# Minibinder mutations against an AraC family ligand binding domain-containing protein

Target, from Bacillota: MEDAYVLQLRNRNFSDFYLCFCGYAKCEPLHNFGPAVRPNYLIHLILEGKGKYIVDNNRYELEAGQGFLIEPEIQTFYEADKENPWTYLWIGFAGTRAKEYLEEIGLGNGRKTFCCSHLPELKLMLVNILKRNTYSLENEFLRQSFLYSLVP

Starting binder: QDDGNKLIVNFKDKEITEKILKKLIKKIKKFFGIDDDEDDDVIEVEVEYDEDKKDYFLRVDFSGYLNN

Modelled complex:
């Protein structure tokens, strides 16, 4: 296990599209998670290094500049590379309109991976959100603003 | 005060002595861009034990930093 920063949230003000948790981790060689299912959506964004992602019996080899989607109740597995393990962000979210919003950007209809060119900016936004761990309306709106920035 | 939100920080250290904790706090400050010469009570750090993982983690709170 490497350095990991994880924000866990209790969100009460939104039902259609809301942040559940997010984090940053510099993974050890072969650090893995799963096979597992989750009740939420989860996007990983790879900042450095590489690893593999397995979903629906498909294996994806991913590297810096790419991301992958985990959907509710779908079994997944992912593992950092032995020689060049990834550093990534992850964003966990839910809501009644989450599927619709993902479809608007071309995710969730068989497309489980994507490229992202704005990762340095997203990292800075995430680090700021990690500092906002108190419950206030201002912080909830900031979290919503961050979440909507993922949907171009 | 306790609203159920948590910022959890994990490092690979198995035992967290006072000397190791001071080093980890500096590492956390660097990650968040907080100056080394700022007051140590800018952030609140507690060592907690995770029974399921049989391992320690740091619970970090920025309430004092953001509310000042």
């Amino acid at each position: 296990m490497e350095d990991a920063y994880v924000l866990q949230l209790r969100n009460r003000n939104f039902s259609d599209f809301y942040l559940c948790f997010c984090g940053y981790a510099k993974c050890e060689p072969l650090h893995n998670f799963g096979p597992a299912v989750r009740p939420n959506y989860l996007i990983h964004l790879i900042l450095e290094g590489k690893g593999k992602y397995i979903v629906d019996n498909n294996r994806y080899e991913l590297e810096a500049g790419q991301g992958f989607l985990i959907e509710p109740e779908i079994q997944t597995f992912y593992e950092a590379d032995k020689e060049n393990p990834w550093t990534y962000l992850w964003i966990g979210f839910a809501g009644t309109r989450a599927k619709e919003y993902l479809e608007e950007i071309g995710l969730g209809n068989g497309r489980k991976t994507f490229c992202c060119s704005h990762l340095p900016e997203l990292k800075l936004m995430l680090v700021n959100i990690l500092k906002r761990n108190t419950y206030s309306l201002e912080n909830e709106f900031l979290r919503q603003s961050f979440l909507y920035s993922l949907v171009p | 005060q306790d609203d159920g939100n948590k910022l959890i920080v994990n490092f690979k250290d198995k035992e967290i002595t006072e000397k190791i904790l001071k080093k980890l706090i500096k590492k956390i400050k660097k990650f968040f861009g907080i100056d080394d010469d700022e007051d140590d009570d800018v952030i609140e750090v507690e060592v907690e034990y995770d029974e399921d993982k049989k391992d320690y983690f740091l619970r970090v709170d920025f309430s004092g930093y953001l509310n000042n």

All structures and binding outcomes here were predicted by a model, and none was measured.

## Step 1: Leu7Phe + Phe62Trp

Introducing Leu7Phe + Phe62Trp into the starting binder, the first template, decreased its predicted affinity. Binder Leu7 had packed against target Leu130 and Asn133, whereas Phe7 lay against target Asp3, Ala4 and Tyr5. Binder Trp62 kept its contact with target Lys131 and added Tyr5. The bulkier rings may have shifted the fit.

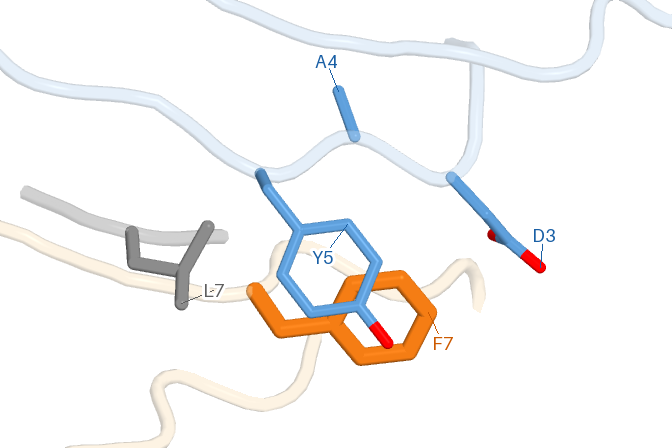
Leu7Phe by target Asp3, Ala4 and Tyr5, with the old binder laid onto the new pose (old side chain gray, new orange, target residues blue). In every panel, a dashed line is a polar contact in that particular model; only those that persist from model to model count as bonds in the text.

## Step 2: Val9Met + Val60Asn

Per the model, binding after Val9Met + Val60Asn moved sharply downward, and no reliable pose emerged. Binder Val9 had rested on target Tyr5, and the Val60 backbone had hydrogen-bonded to target Asn133. Valine favors strands, so either replacement may have unsettled the binder's sheet.

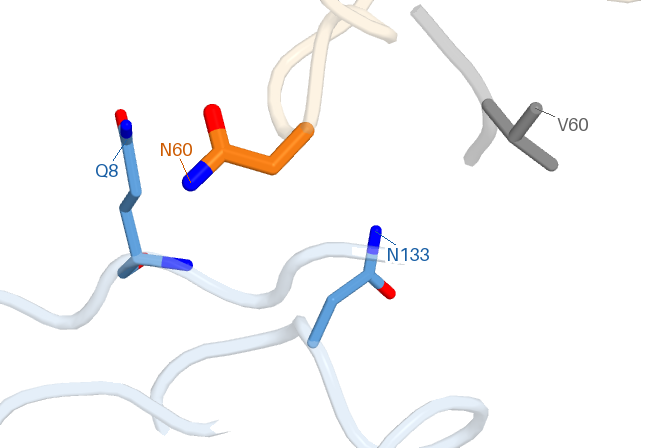
Val60Asn, laid onto the template's pose, with target Gln8 and Asn133.

## Step 3: Ile8Phe + Phe32Leu + Phe62Glu

For the Ile8Phe + Phe32Leu + Phe62Glu variant, predicted affinity fell steeply, leaving the pose uncertain. Binder Ile8 had paired backbones with target Val6. Phe32, on the binder's first helix, had covered target Tyr5, Val127, Leu130 and Lys131, the last shared with binder Phe62. Removing both rings plausibly uncovered this largely nonpolar patch.

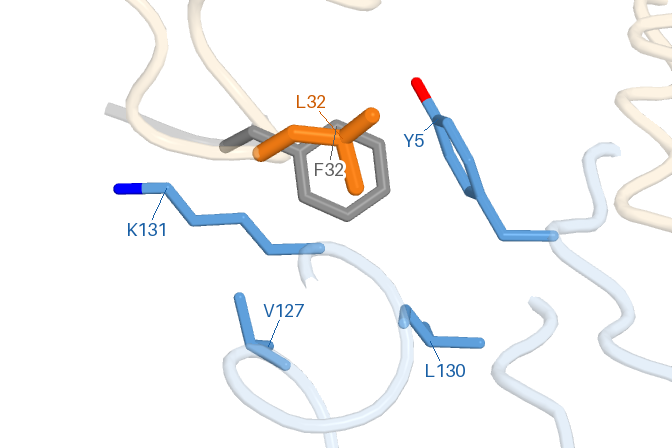
Phe32Leu with target Tyr5, Val127, Leu130 and Lys131.

## Step 4: Asp3Asn + Phe31Val + Phe32Tyr

Given Asp3Asn + Phe31Val + Phe32Tyr, the model expected greatly diminished binding and could not place the binder confidently. Binder Asp3 had touched target Thr134 and hydrogen-bonded to the Tyr135 backbone. Binder Phe31 had packed on target Tyr5, Tyr24, Val127 and Leu130. A small valine there and a new hydroxyl next door may both have suited that surface poorly.

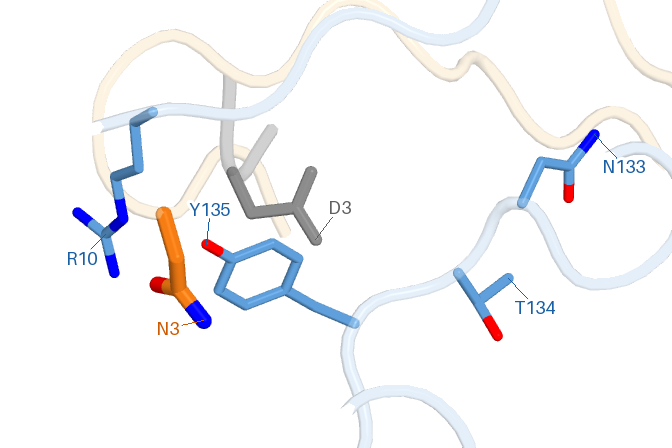
Asp3Asn with target Arg10, Asn133, Thr134 and Tyr135.

## Step 5: Asn5Ser + Leu7Asp + Asn10Phe

Given Asn5Ser + Leu7Asp + Asn10Phe, the variant was expected to fall short of the template. Binder Asn5 had packed on target Leu9 and hydrogen-bonded to the backbones of target Arg10 and Asn133; Ser5 only paired backbones with target Gln8. Binder Asp7 lost target Leu130, an unlikely partner for a charge. Binder Phe10 touched target Ala4 without the former backbone bond, and the pairing of binder Ile8 with target Val6 also went.

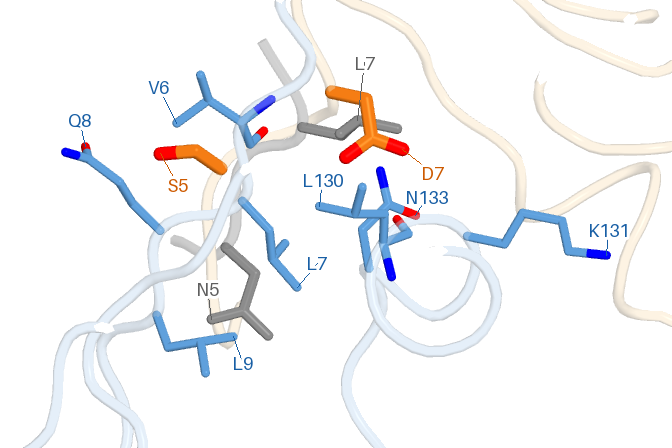
Asn5Ser and Leu7Asp with target Val6, Gln8, Leu9, Leu130 and Asn133.

## Step 6: Lys27Phe + Phe31Ile + Ile34Asp

Against the template, Lys27Phe + Phe31Ile + Ile34Asp lost heavily on predicted affinity and had no dependable pose. Phenylalanine could not replace binder Lys27's salt bridge to target Asp3, and isoleucine probably covered less of the target than the Phe31 ring. Binder Ile34 had made no steady contact.

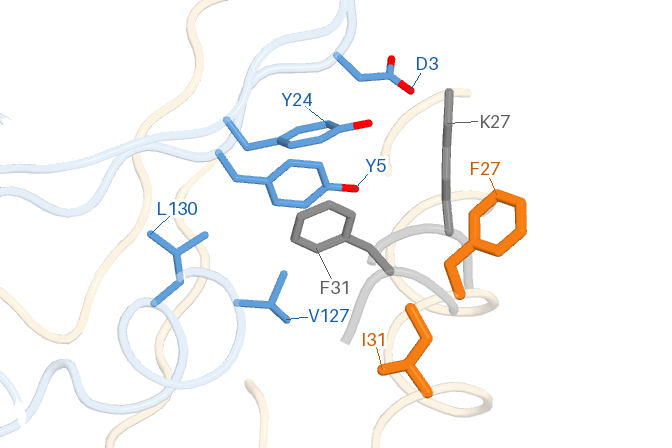
Phe31Ile and Lys27Phe, laid onto the template's pose, with target Asp3, Tyr5, Tyr24, Val127 and Leu130.

## Step 7: Leu7Ser + Ile28Phe

Introducing Leu7Ser + Ile28Phe greatly decreased predicted affinity, and the docking became uncertain. Serine was probably too small and polar to replace binder Leu7 against target Leu130. Binder Ile28 had only grazed target Tyr5, and a ring there may have crowded the helix.

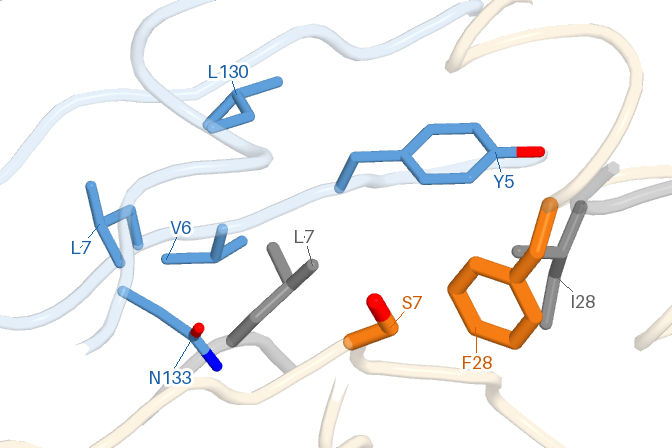
Leu7Ser and Ile28Phe, laid onto the template's pose, with target Tyr5, Leu130 and Asn133.

## Step 8: Lys6Tyr + Lys27Asp + Phe32Glu

Per the model, binding after Lys6Tyr + Lys27Asp + Phe32Glu moved far downward, with no trustworthy pose. Binder Lys6 had held target Gln8 through the backbone, which tyrosine could also do. The acids were likelier causes: in the old pose, binder Asp27 would face target Asp3, and binder Glu32 the nonpolar patch.

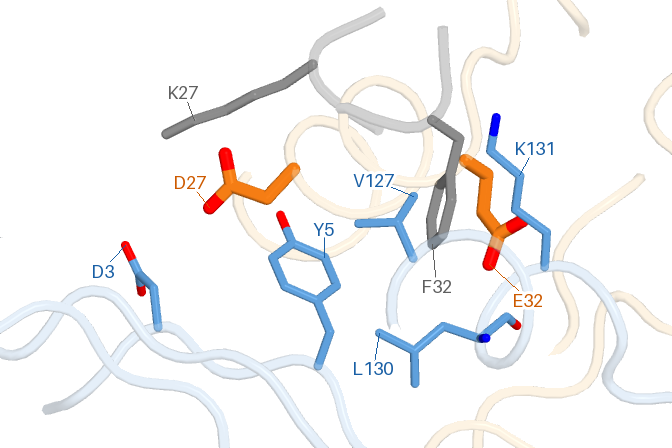
Phe32Glu and Lys27Asp with target Asp3, Tyr5, Val127, Leu130 and Lys131.

## Step 9: Asn5Phe + Ile28Tyr

For Asn5Phe + Ile28Tyr, predicted affinity fell sharply, and the model found no convincing pose. A phenyl ring could not reproduce the hydrogen bonds of the binder's Asn5 amide. A ring at binder position 28, near target Tyr5, may again have been too bulky.

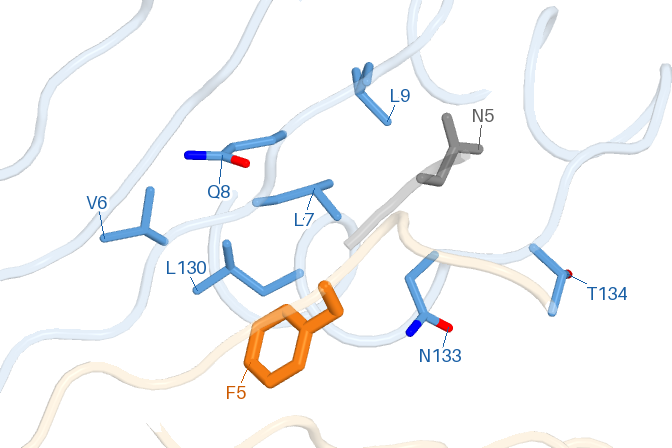
Asn5Phe, laid onto the template's pose, with target Gln8, Leu9, Asn133 and Thr134.

## Step 10: Lys6Arg + Phe31Trp

Given Lys6Arg + Phe31Trp, the model expected essentially unaltered binding. Binder Arg6 kept the backbone pairing with target Gln8, and Trp31 covered the same target residues as Phe31, suggesting room for a larger aromatic. The starting binder remained the template.

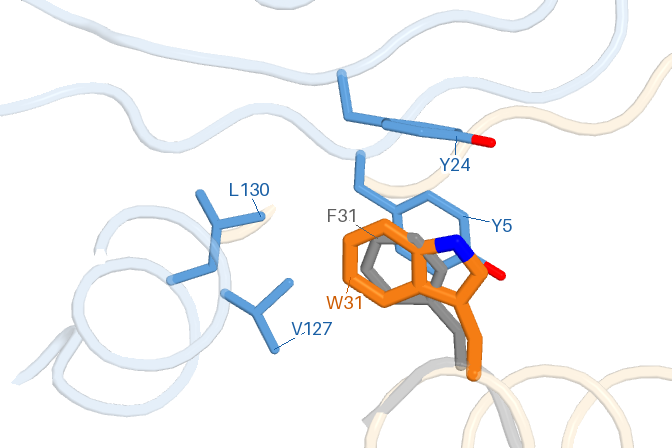
Phe31Trp with target Tyr5, Tyr24, Val127 and Leu130.

## Step 11: Glu38Val + Val42Leu

Given Glu38Val + Val42Leu, the variant was expected to surpass the template in binding. Neither binder loop position touched the target steadily before or after, and the bond from binder Val60 to target Asn133 disappeared, so the contacts did not explain the gain. This variant became the template.

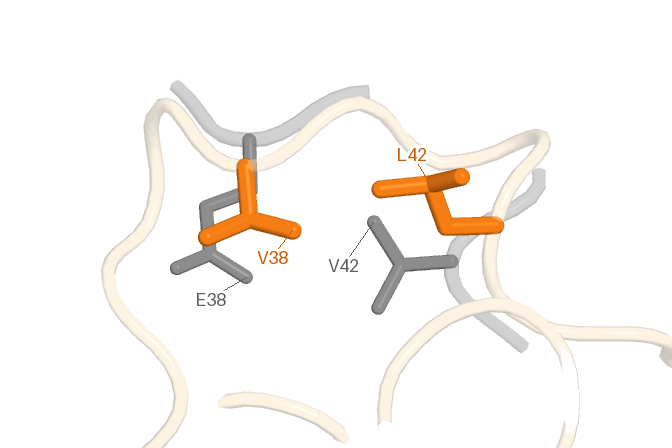
Glu38Val and Val42Leu, with no target residue close enough to draw.

## Step 12: Leu7Asp + Phe11Arg

Against the template, Leu7Asp + Phe11Arg lost badly on predicted affinity, with no reliable placement. Binder Leu7 had packed on target Leu130 and Asn133, and binder Phe11 on target Asp3 and Tyr5. Charges at both positions probably disrupted this packing.

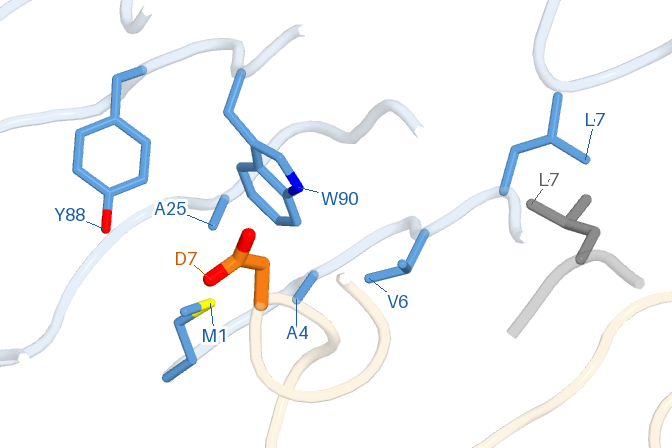
Leu7Asp, laid onto the template's pose, with target Ala4, Val6, Leu7, Tyr88 and Trp90.

## Step 13: Asp13Ile + Asp55Glu + Tyr56Phe

Introducing Asp13Ile + Asp55Glu + Tyr56Phe increased predicted affinity. These binder positions, one in a loop and two in the third strand, made no steady target contact in either form. However, binder Lys12 now packed on target Met1, and the binder's Phe32 backbone hydrogen-bonded to target Lys131, hinting at an indirect effect. All three mutations entered the template.

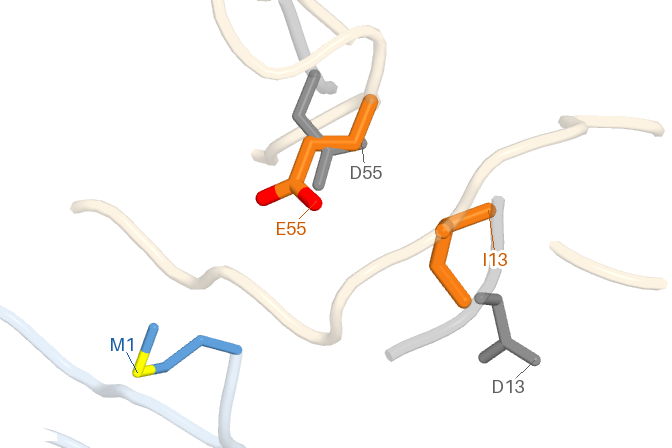
Asp55Glu and Asp13Ile with target Met1.

## Step 14: Thr17Asp + Gly64Lys

Per the model, binding after Thr17Asp + Gly64Lys moved upward. Neither position had a steady target contact before or after, leaving the cause unclear. Lysine favors helices more than glycine and may have steadied the binder's second helix. Both mutations were carried forward.

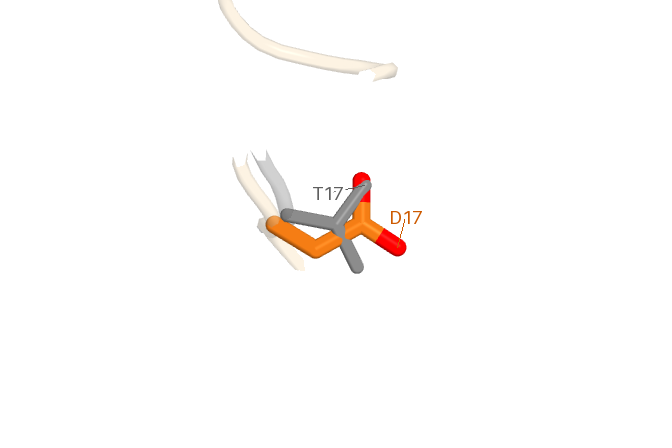
Thr17Asp, with no target residue close enough to draw.

## Step 15: Lys6His + Leu7Met

For Lys6His + Leu7Met, predicted affinity stayed about level. Binder His6 preserved the backbone pairing with target Gln8. Binder Met7, flexible and nonpolar, kept target Leu130 and Asn133 and also reached Tyr5. The template was unchanged.

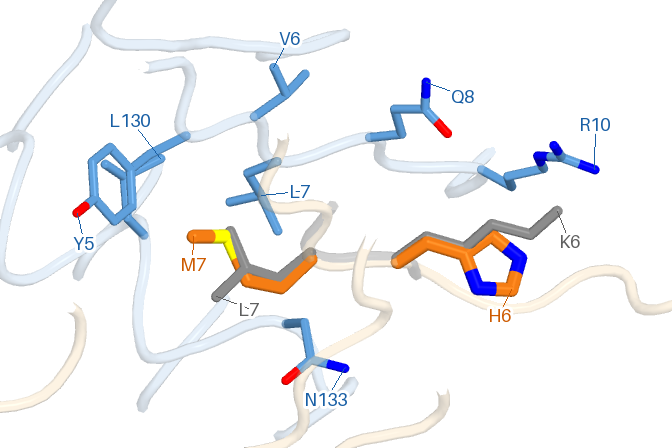
Leu7Met and Lys6His with target Tyr5, Gln8, Leu130 and Asn133.

## Step 16: Asn10Arg + Phe32Trp + Phe62Tyr

Given Asn10Arg + Phe32Trp + Phe62Tyr, the model expected much diminished binding. Binder Arg10 still paired with target Ala4, and Tyr62 added a hydrogen bond to the target's Lys131 backbone. But binder Trp32 lost target Val127, while binder Leu7, Phe11 and Asp61 lost target Leu130, Tyr5 and Asn133, respectively. The larger rings may have pried the surfaces apart.

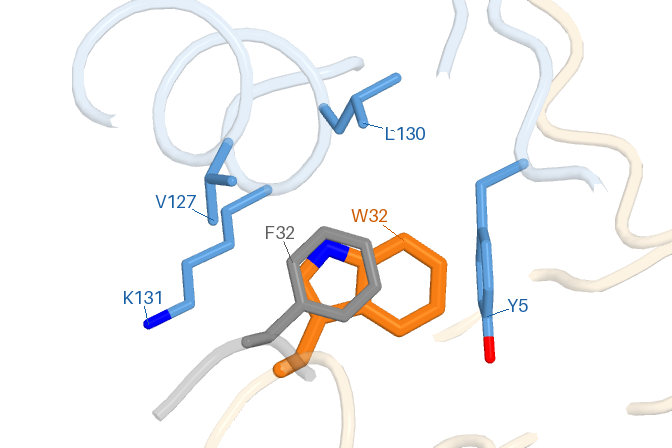
Phe32Trp with target Tyr5, Val127, Leu130 and Lys131.

## Step 17: Ile8Trp + Val9Tyr

Given Ile8Trp + Val9Tyr, the variant was expected to bind less well than the template. Binder Trp8 added packing on target Val6 and Gln8, and Tyr9 a hydrogen bond to target Asp3. Yet binder Phe11 lost target Asp3 and Tyr5, and binder Phe31 lost target Leu130, suggesting that the new rings displaced more useful contacts.

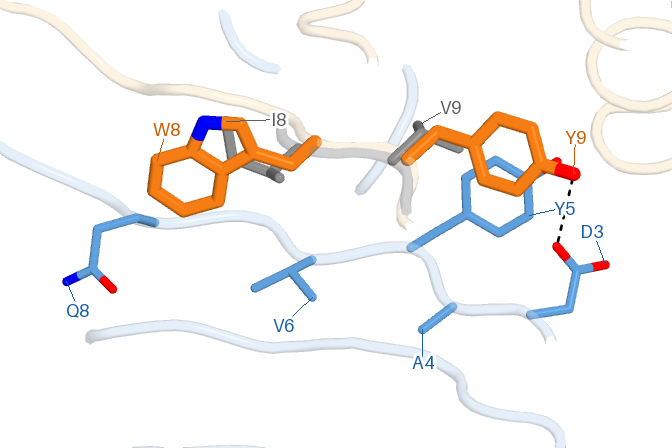
Ile8Trp and Val9Tyr with target Asp3, Tyr5, Val6 and Gln8.

## Step 18: Phe31His + Leu66Glu

Against the template, Phe31His + Leu66Glu lost by a wide margin on predicted affinity. Binder His31 kept target Tyr5 and Tyr24 but lost Val127 and Leu130, perhaps being too small and polar. Binder Leu66 had packed on target Arg132; Glu66 only brushed it and target Lys131, despite their opposite charge. Binder Asp61 also lost its bond to target Asn133.

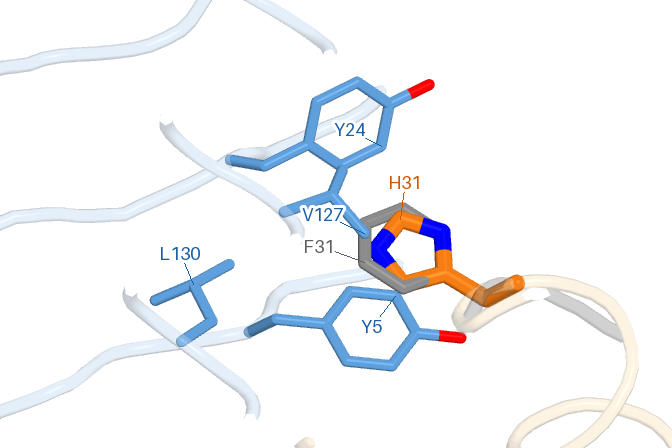
Phe31His with target Tyr5, Tyr24, Val127 and Leu130.

## Step 19: Asn5Arg + Val60Ile

Introducing Asn5Arg + Val60Ile greatly decreased predicted affinity. Binder Arg5 gave up asparagine's hydrogen bonds, packed on target Tyr135 and approached target Arg12, a likely repulsion. Binder Asp3 and Asp61 lost their bonds to target Tyr135 and Asn133, respectively. Binder Ile60, like the valine, scarcely reached target Asn133.

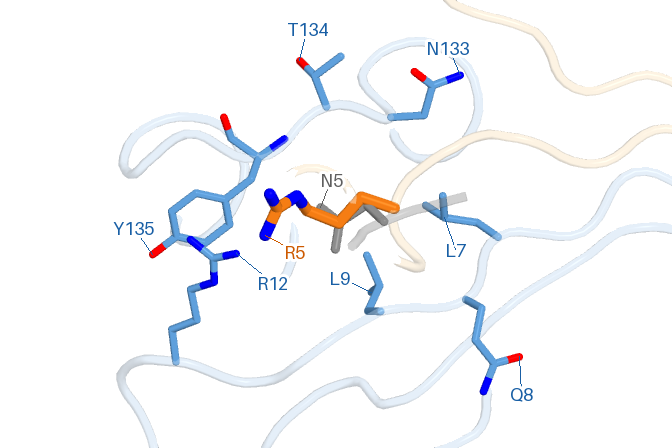
Asn5Arg with target Leu9, Arg12, Asn133 and Tyr135.

## The resulting design

The step 14 variant was best overall, with a confidently modelled interface and far better predicted binding than the start. It carried Asp13Ile + Thr17Asp + Glu38Val + Val42Leu + Asp55Glu + Tyr56Phe + Gly64Lys.

Final binder: QDDGNKLIVNFKIKEIDEKILKKLIKKIKKFFGIDDDVDDDLIEVEVEYDEDKKEFFLRVDFSKYLNN

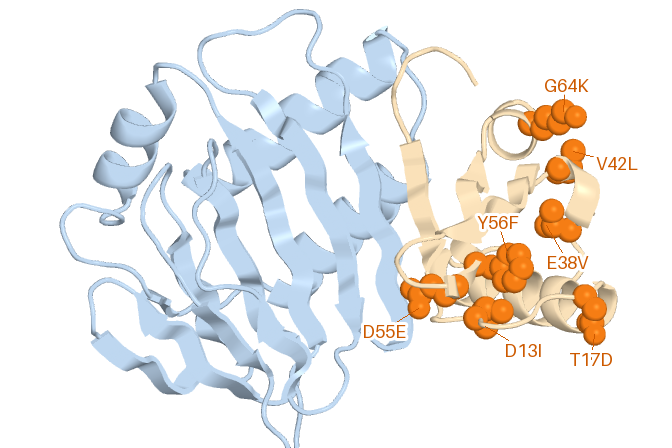
The final complex, with the target pale blue, the binder pale orange and the changed side chains as orange spheres.

## What the target wanted

The predictions favored a binder strand pairing through positions 6, 8 and 10 with target Gln8, Val6 and Ala4. Binder position 6 accepted lysine, arginine or histidine, and position 7 leucine or methionine against target Leu130. The patch around target Tyr5, Val127 and Leu130 suited phenylalanine or tryptophan at binder position 31 and phenylalanine at 32. Binder Val9 and Phe11 added packing on target Tyr5, and binder Phe62 and Leu66 on target Lys131 and Arg132.

The favored polar anchors were binder Asn5, Asp3 and Asp61, hydrogen-bonded to the target's loops, and binder Lys27 and Lys12, salt-bridged to target Asp3 and Glu28, respectively.

Since mutations always came in groups, individual effects remained inferences. The predictions argued against polar or charged replacements for the nonpolar contacts, smaller residues at binder position 31, rings at 7, 9 or 28, and replacing binder Asn5. Every predicted gain came from keeping the interface side chains and mutating positions without steady target contact.